# Side-chain swaps in a nanobody against Microvirga glutathione peroxidase

The target was a protein from Microvirga annotated as a glutathione peroxidase, and the sequence used may be just one domain of it.

Target sequence: MTDTLPDRLSSNPDSPFYNEELLAKGVGIRFNGTEKTNVDEYCVSEGWVRVTAGNAKDRFGNPMTIKLKGKVEPYLQTKA

The binder was a 119-residue nanobody, numbered sequentially here, without an antibody numbering scheme.

Starting nanobody: EVQLQESGGGLVQAGGSLRLSCAASGRTSSIKYMGWFRQAPGKEREFVAEISWSGGDTYYADSVKGRFTISRDNAKNTVYLQMNSLKPEDTAVYYCAAAVGDDNDFDYWGQGTQVTVSS

The site on the target combined strand residues Arg50, Thr52, Ile66 and Lys67 with loop residues Lys36, Ala53, Gly54, Ala56, Lys57, Asp58, Arg59 and Met64. The starting nanobody met it with its framework and all three CDR loops.

Every structure and binding effect below was computed, and none was measured. Each variant was built on the best design so far and compared with it. Swaps always refer to the nanobody, and target residues are labelled as such.

1. The first swap, p.Asp107Glu, lengthened a CDR3 acid that formed a salt bridge with target Lys67. Predicted binding was weaker. Glu107 kept the bridge, but contacts shifted elsewhere, and Phe47 lost its backbone hydrogen bond to target Ala53. The longer side chain may have nudged the binder out of register.

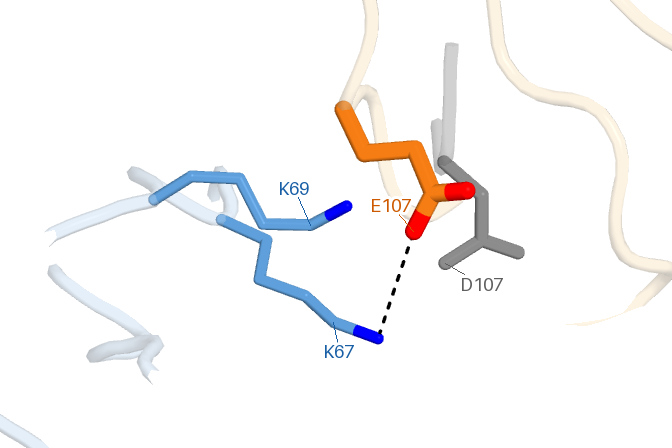
The p.Asp107Glu swap near target Lys67 and Lys69, with the old side chain gray, the new one orange and target residues blue. These views use one predicted model apiece and draw its polar contacts as dashes; the discussion ignores those that don't recur across predictions.

2. In CDR3, p.Asn104Trp replaced a residue that hydrogen-bonded to target Asp58 and Arg59 and lay against target Phe60. This was predicted to be harmful. Trp104 only grazed target Phe60, suggesting that the bulky ring found no good seat on this loop.

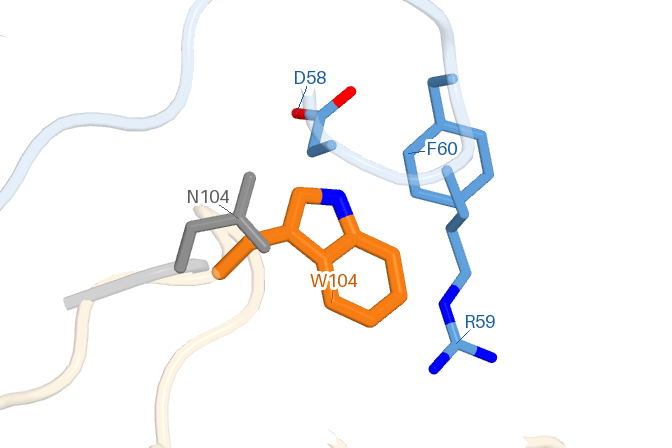
The p.Asn104Trp swap with target Asp58, Arg59 and Phe60.

3. Tyr33 in CDR1 rested on target Arg59 and hydrogen-bonded to it. The swap p.Tyr33Arg was predicted to be neutral and was not kept. Arg33 still lay against target Arg59 despite their like charges, while Asp107 lost its salt bridge. Packing by the long side chain may have been enough here.

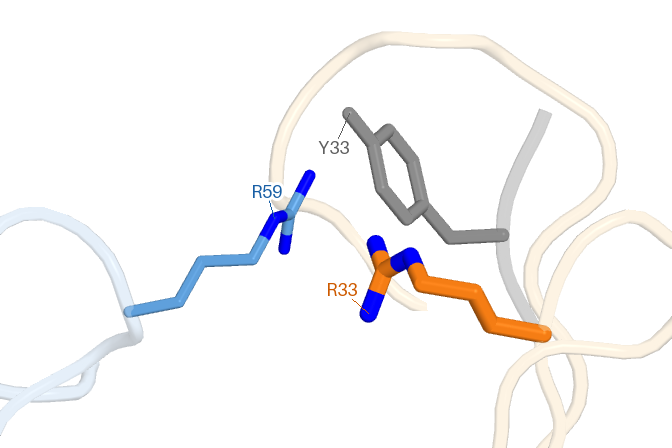
The p.Tyr33Arg swap beside target Arg59.

4. At the same position, p.Tyr33Phe removed the hydroxyl from the ring touching target Arg59. It was predicted to be harmless, without being a gain, so tyrosine stayed. Phe33 preserved the packing, which implied that the hydrogen bond was dispensable.

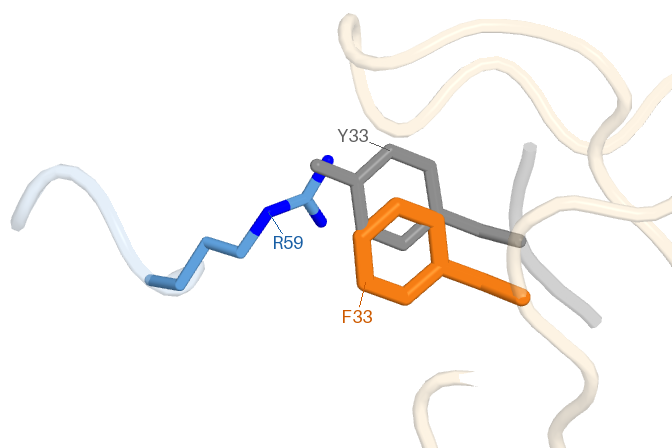
The p.Tyr33Phe swap beside target Arg59.

5. With p.Asp107Gln, an uncharged amide replaced the acid paired with target Lys67. The variant was inferior by the score. Gln107 hardly reached the lysine, and Asn104 lost contact with target Asp58 and Phe60. New hydrogen bonds from Phe106 and Trp109 to the target Lys67 backbone apparently did not compensate.

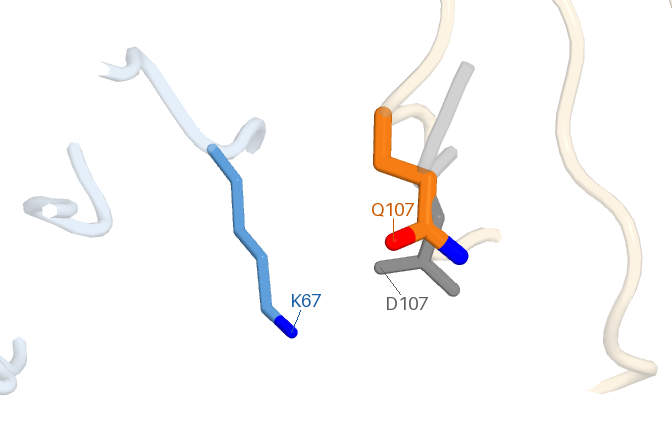
The p.Asp107Gln swap beside target Lys67.

6. Glu50 in CDR2 formed a salt bridge with target Arg59, and p.Glu50Ile made it hydrophobic. Predicted binding was about the same, and the swap was set aside. The binder shifted: Ile50 settled against target Met64, and framework Glu44 gained hydrogen bonds to target Thr37. These contacts may have offset the lost bridge and some lost packing.

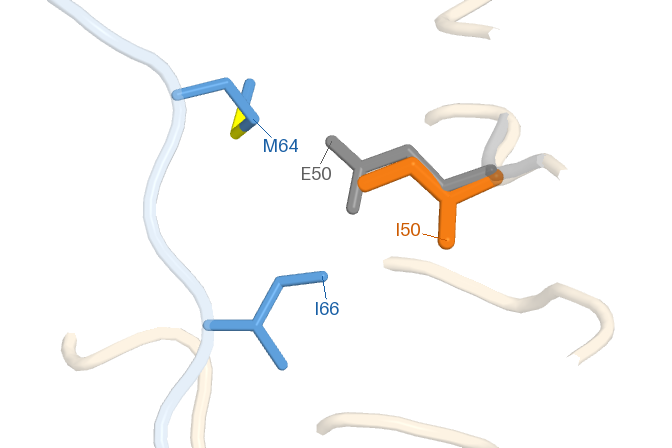
The p.Glu50Ile swap near target Met64 and Ile66, with the old binder laid onto the new pose.

7. The pair p.Asn104Trp + p.Asp105Trp changed both the asparagine on the target's Asp58 loop and an acid bridging target Arg50 and Lys67. Predicted binding was far weaker. No reliable binding arrangement emerged. Since Trp104 alone had cost less, replacing Asp105 probably added to the damage.

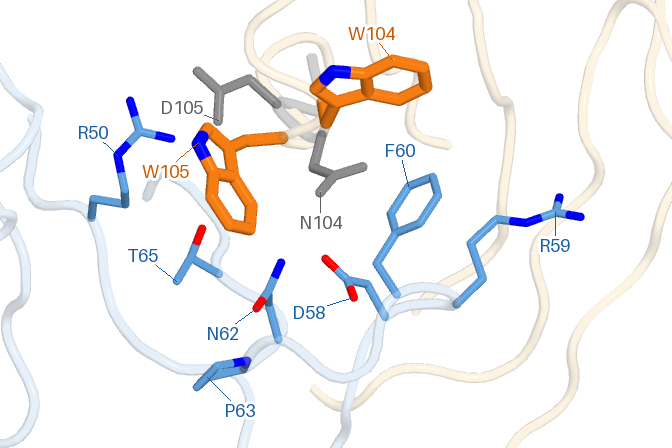
The p.Asn104Trp + p.Asp105Trp swaps with target Arg50, Asp58, Arg59, Phe60 and nearby residues.

8. In CDR2, p.Glu50Arg + p.Tyr59Arg replaced a partner of target Arg59 and a tyrosine that lay on target Lys57 and Asp58, hydrogen-bonding to the former's backbone. The pair was expected to hurt. The binder's placement became uncertain. Repulsion from the basic target loop was a plausible cause, though the swaps' shares could not be separated.

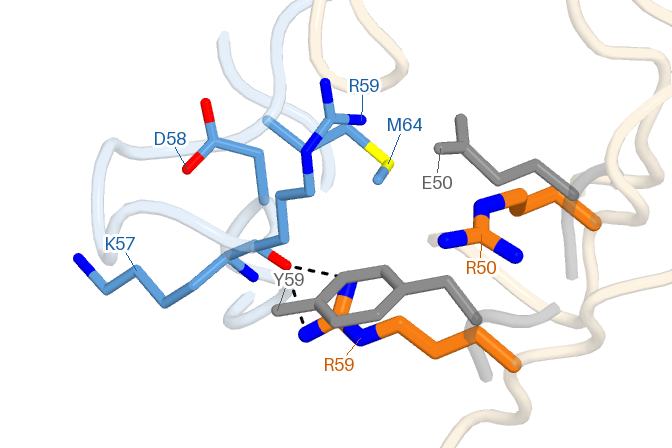
The p.Glu50Arg + p.Tyr59Arg swaps with target Lys57, Asp58, Arg59 and Met64.

9. In CDR3, p.Ala99Glu + p.Asn104Pro changed an alanine with no consistent target contact and the asparagine bonded to target Asp58 and Arg59. The pair was predicted to be beneficial and became the best design so far. Glu99 formed a salt bridge with target Arg59, which Pro104 only brushed, and Phe37 gained packing on target Met64. The new charge pair may have helped, as may a stiffer loop, but neither swap was tried alone.

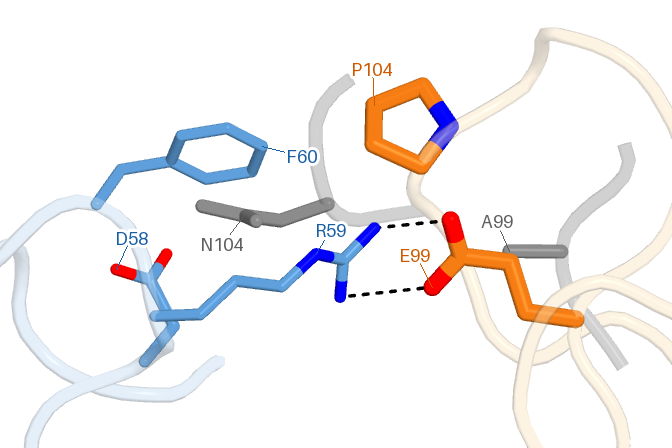
The p.Ala99Glu + p.Asn104Pro swaps with target Asp58, Arg59 and Phe60.

10. Next, p.Glu99Val + p.Asp107Tyr replaced the acids paired with target Arg59 and Lys67, respectively. This was predicted to be strongly deleterious. The model could not place the binder with confidence, perhaps because CDR3 had lost charged anchors on both sides.

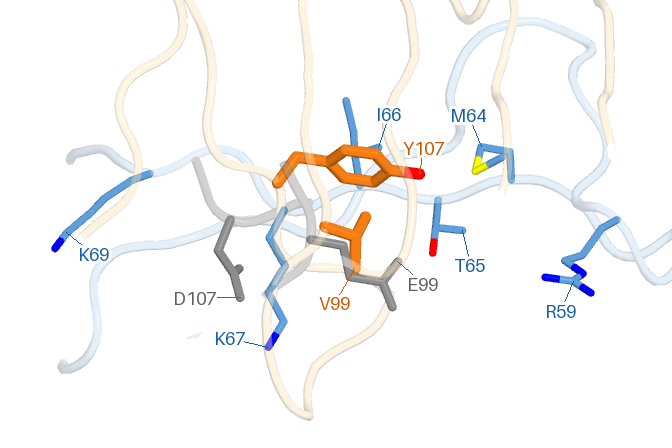
The p.Glu99Val + p.Asp107Tyr swaps with target Arg59, Lys67 and nearby residues.

11. The combination p.Glu50Val + p.Asp105His removed a salt bridge partner of target Arg59 and the acid spanning target Arg50 and Lys67. It was far inferior by the score. No dependable pose was found. Isoleucine had been tolerated at binder position 50 earlier, so suspicion fell on His105, although this variant did not isolate it.

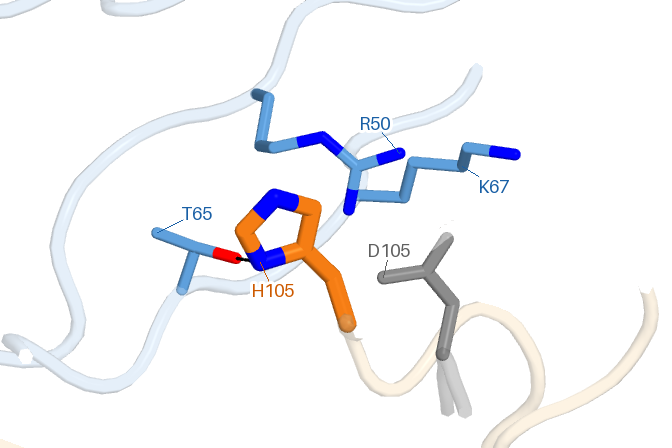
The p.Asp105His swap with target Arg50, Thr65 and Lys67.

12. The swap p.Tyr33Asp put a short acid in place of the ring lying on target Arg59. It was expected to hurt badly. The complex had no well-defined arrangement. Aspartate probably lacked the packing surface of tyrosine, phenylalanine or arginine, and may have crowded more negative charge near the binder's Glu50 and Glu99.

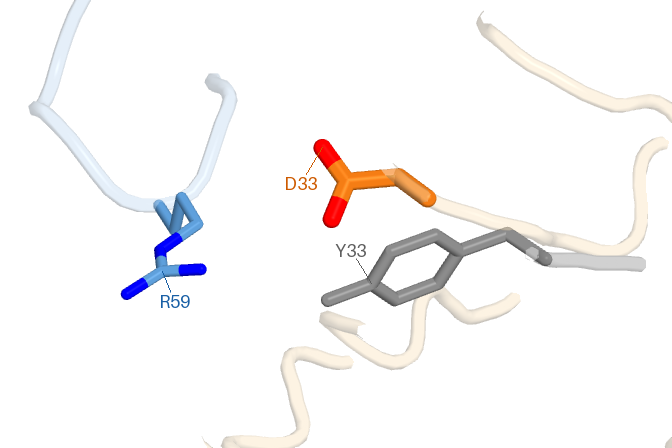
The p.Tyr33Asp swap beside target Arg59.

13. With p.Glu99Trp, a large aromatic replaced the CDR3 acid paired with target Arg59. Predicted binding was weaker. Trp99 made no lasting target contact, supporting the idea that the salt bridge was useful.

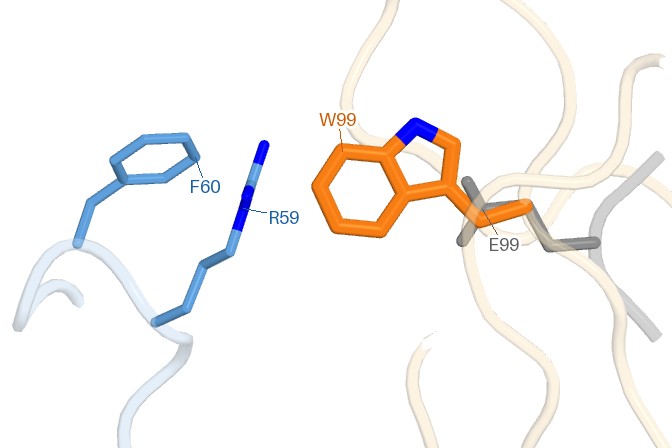
The p.Glu99Trp swap with target Arg59 and Phe60.

14. The binder's Tyr59 by now rested against target Arg59. Changing it with p.Tyr59Leu was predicted to be helpful, and this became the best design so far. Leu59 lay against target Asp58 instead, while Tyr33 lost its hydrogen bond to target Arg59. A compact side chain may have suited the loop better, but the contacts did not clearly explain the gain.

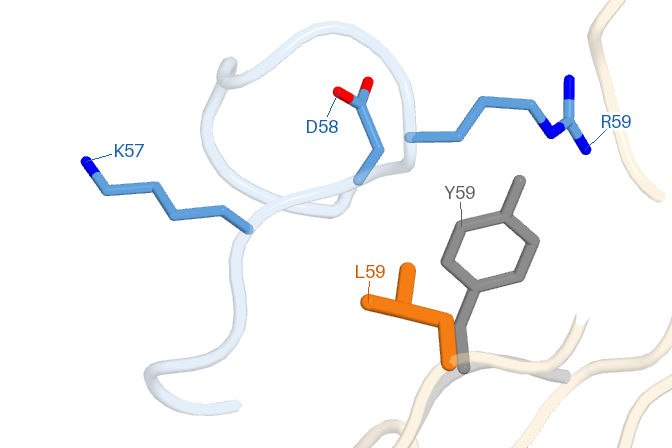
The p.Tyr59Leu swap with target Lys57, Asp58 and Arg59.

15. The pair p.Asp105Lys + p.Asp107Leu replaced both acids at target Lys67, the first of which also bridged to target Arg50. It was predicted to be very harmful. Lys105 made only glancing contacts, and Leu107 leaned on target Lys67 and Lys69. That packing seemed a poor substitute for salt bridges, especially with a positive charge now facing a basic patch.

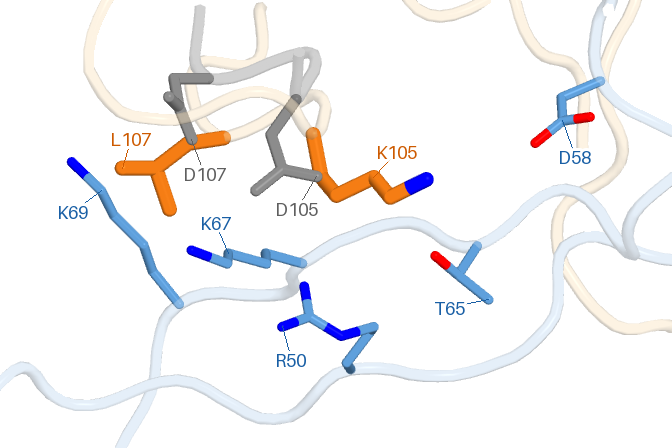
The p.Asp105Lys + p.Asp107Leu swaps with target Arg50, Asp58, Thr65, Lys67 and Lys69.

16. In p.Tyr33Leu + p.Leu59Phe, the ring on target Arg59 became aliphatic and the leucine on target Asp58 became aromatic. Predicted binding was much weaker. Phe59 spread across target Lys57, Asp58 and Arg59, but Leu33 scarcely met the arginine and Glu99 lost its salt bridge. Either swap could have disturbed the grip on target Arg59.

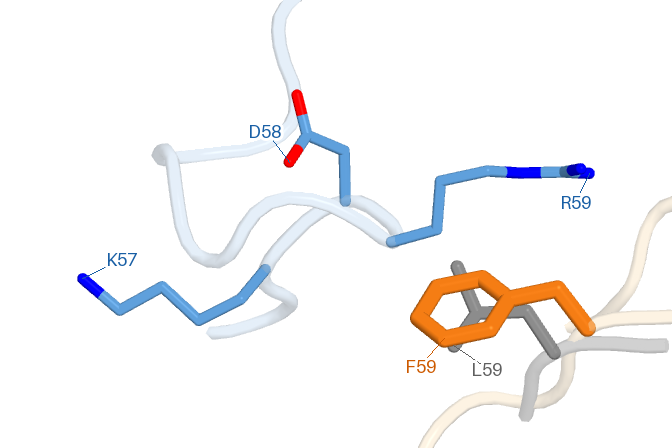
The p.Leu59Phe swap with target Lys57, Asp58 and Arg59.

17. The pair p.Glu50Asp + p.Asp105Glu shortened an acid paired with target Arg59 and lengthened the one spanning target Arg50 and Lys67. It was predicted to be deleterious. Asp50 kept its bridge, and the binder's Asp57 joined it at target Arg59. However, Glu105 bridged only to target Arg50, and Glu99 and Asp107 lost their bridges. With charge unchanged, side-chain reach was the likely problem.

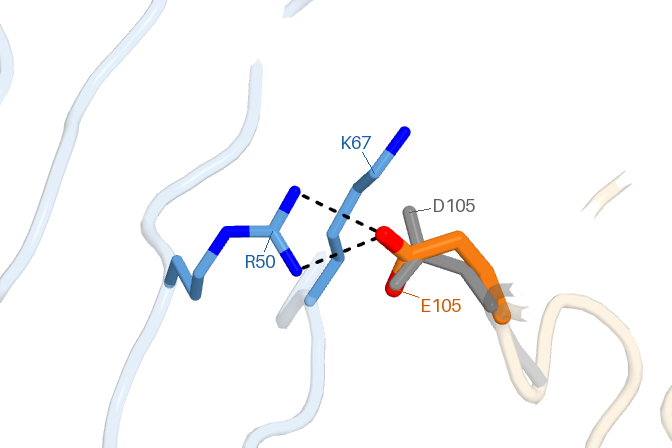
The p.Asp105Glu swap with target Arg50 and Lys67.

18. The swap p.Leu59Arg put a positive charge on the side chain touching target Asp58. The variant was inferior by the score. The new arginine hydrogen-bonded to the target Lys57 backbone and lay against target Asp58 and Arg59, without forming a salt bridge. Like tyrosine, it may have been too large here, and its charge may have opposed the loop's basic residues.

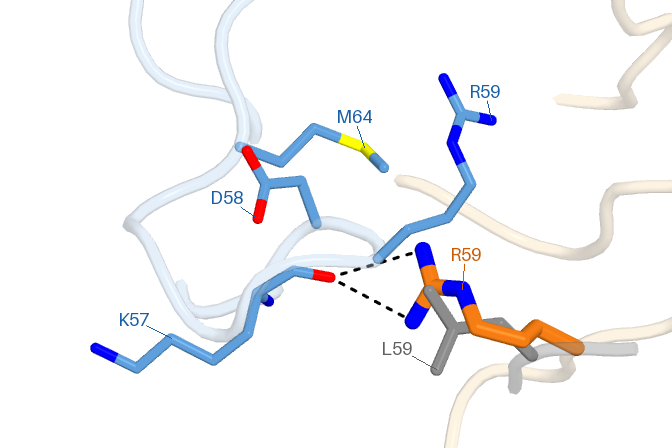
The p.Leu59Arg swap with target Lys57, Asp58, Arg59 and Met64.

The best design overall was variant 14, carrying p.Tyr59Leu + p.Ala99Glu + p.Asn104Pro. Its predicted binding was far stronger than that of the starting nanobody, and its modelled interface was of moderate confidence.

Final nanobody: EVQLQESGGGLVQAGGSLRLSCAASGRTSSIKYMGWFRQAPGKEREFVAEISWSGGDTLYADSVKGRFTISRDNAKNTVYLQMNSLKPEDTAVYYCAAEVGDDPDFDYWGQGTQVTVSS

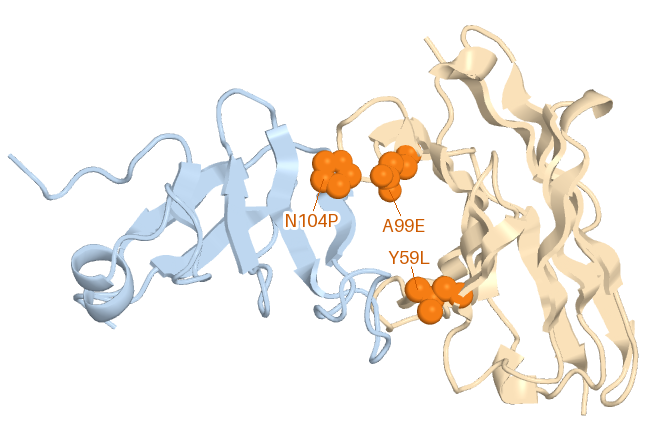
The whole final complex, with the target pale blue, the binder pale orange and the side chains that differ from the start as orange spheres.

For this target, the predictions favored well-placed acids around a hydrophobic center. The binder's Glu50 and Glu99 paired with target Arg59, Asp105 spanned target Arg50 and Lys67, and Asp107 added to the hold on target Lys67. Of these, Glu50 proved replaceable in the starting design, with a shift in pose. In the framework, Phe37, Arg45, Phe47 and Trp109 together covered target Ala53, Ala56, Met64 and Ile66, while Glu44 paired with target Lys36, though none of these was varied.

The predictions also favored a large side chain at binder position 33 that could lie along target Arg59, a compact hydrophobic leucine at 59, and proline at 104 in combination with Glu99. They argued against tryptophan at 99 or 104, aspartate at 33 and arginine at 59. Every variant that removed or lengthened the acid at 105 or 107 was also predicted to bind more weakly.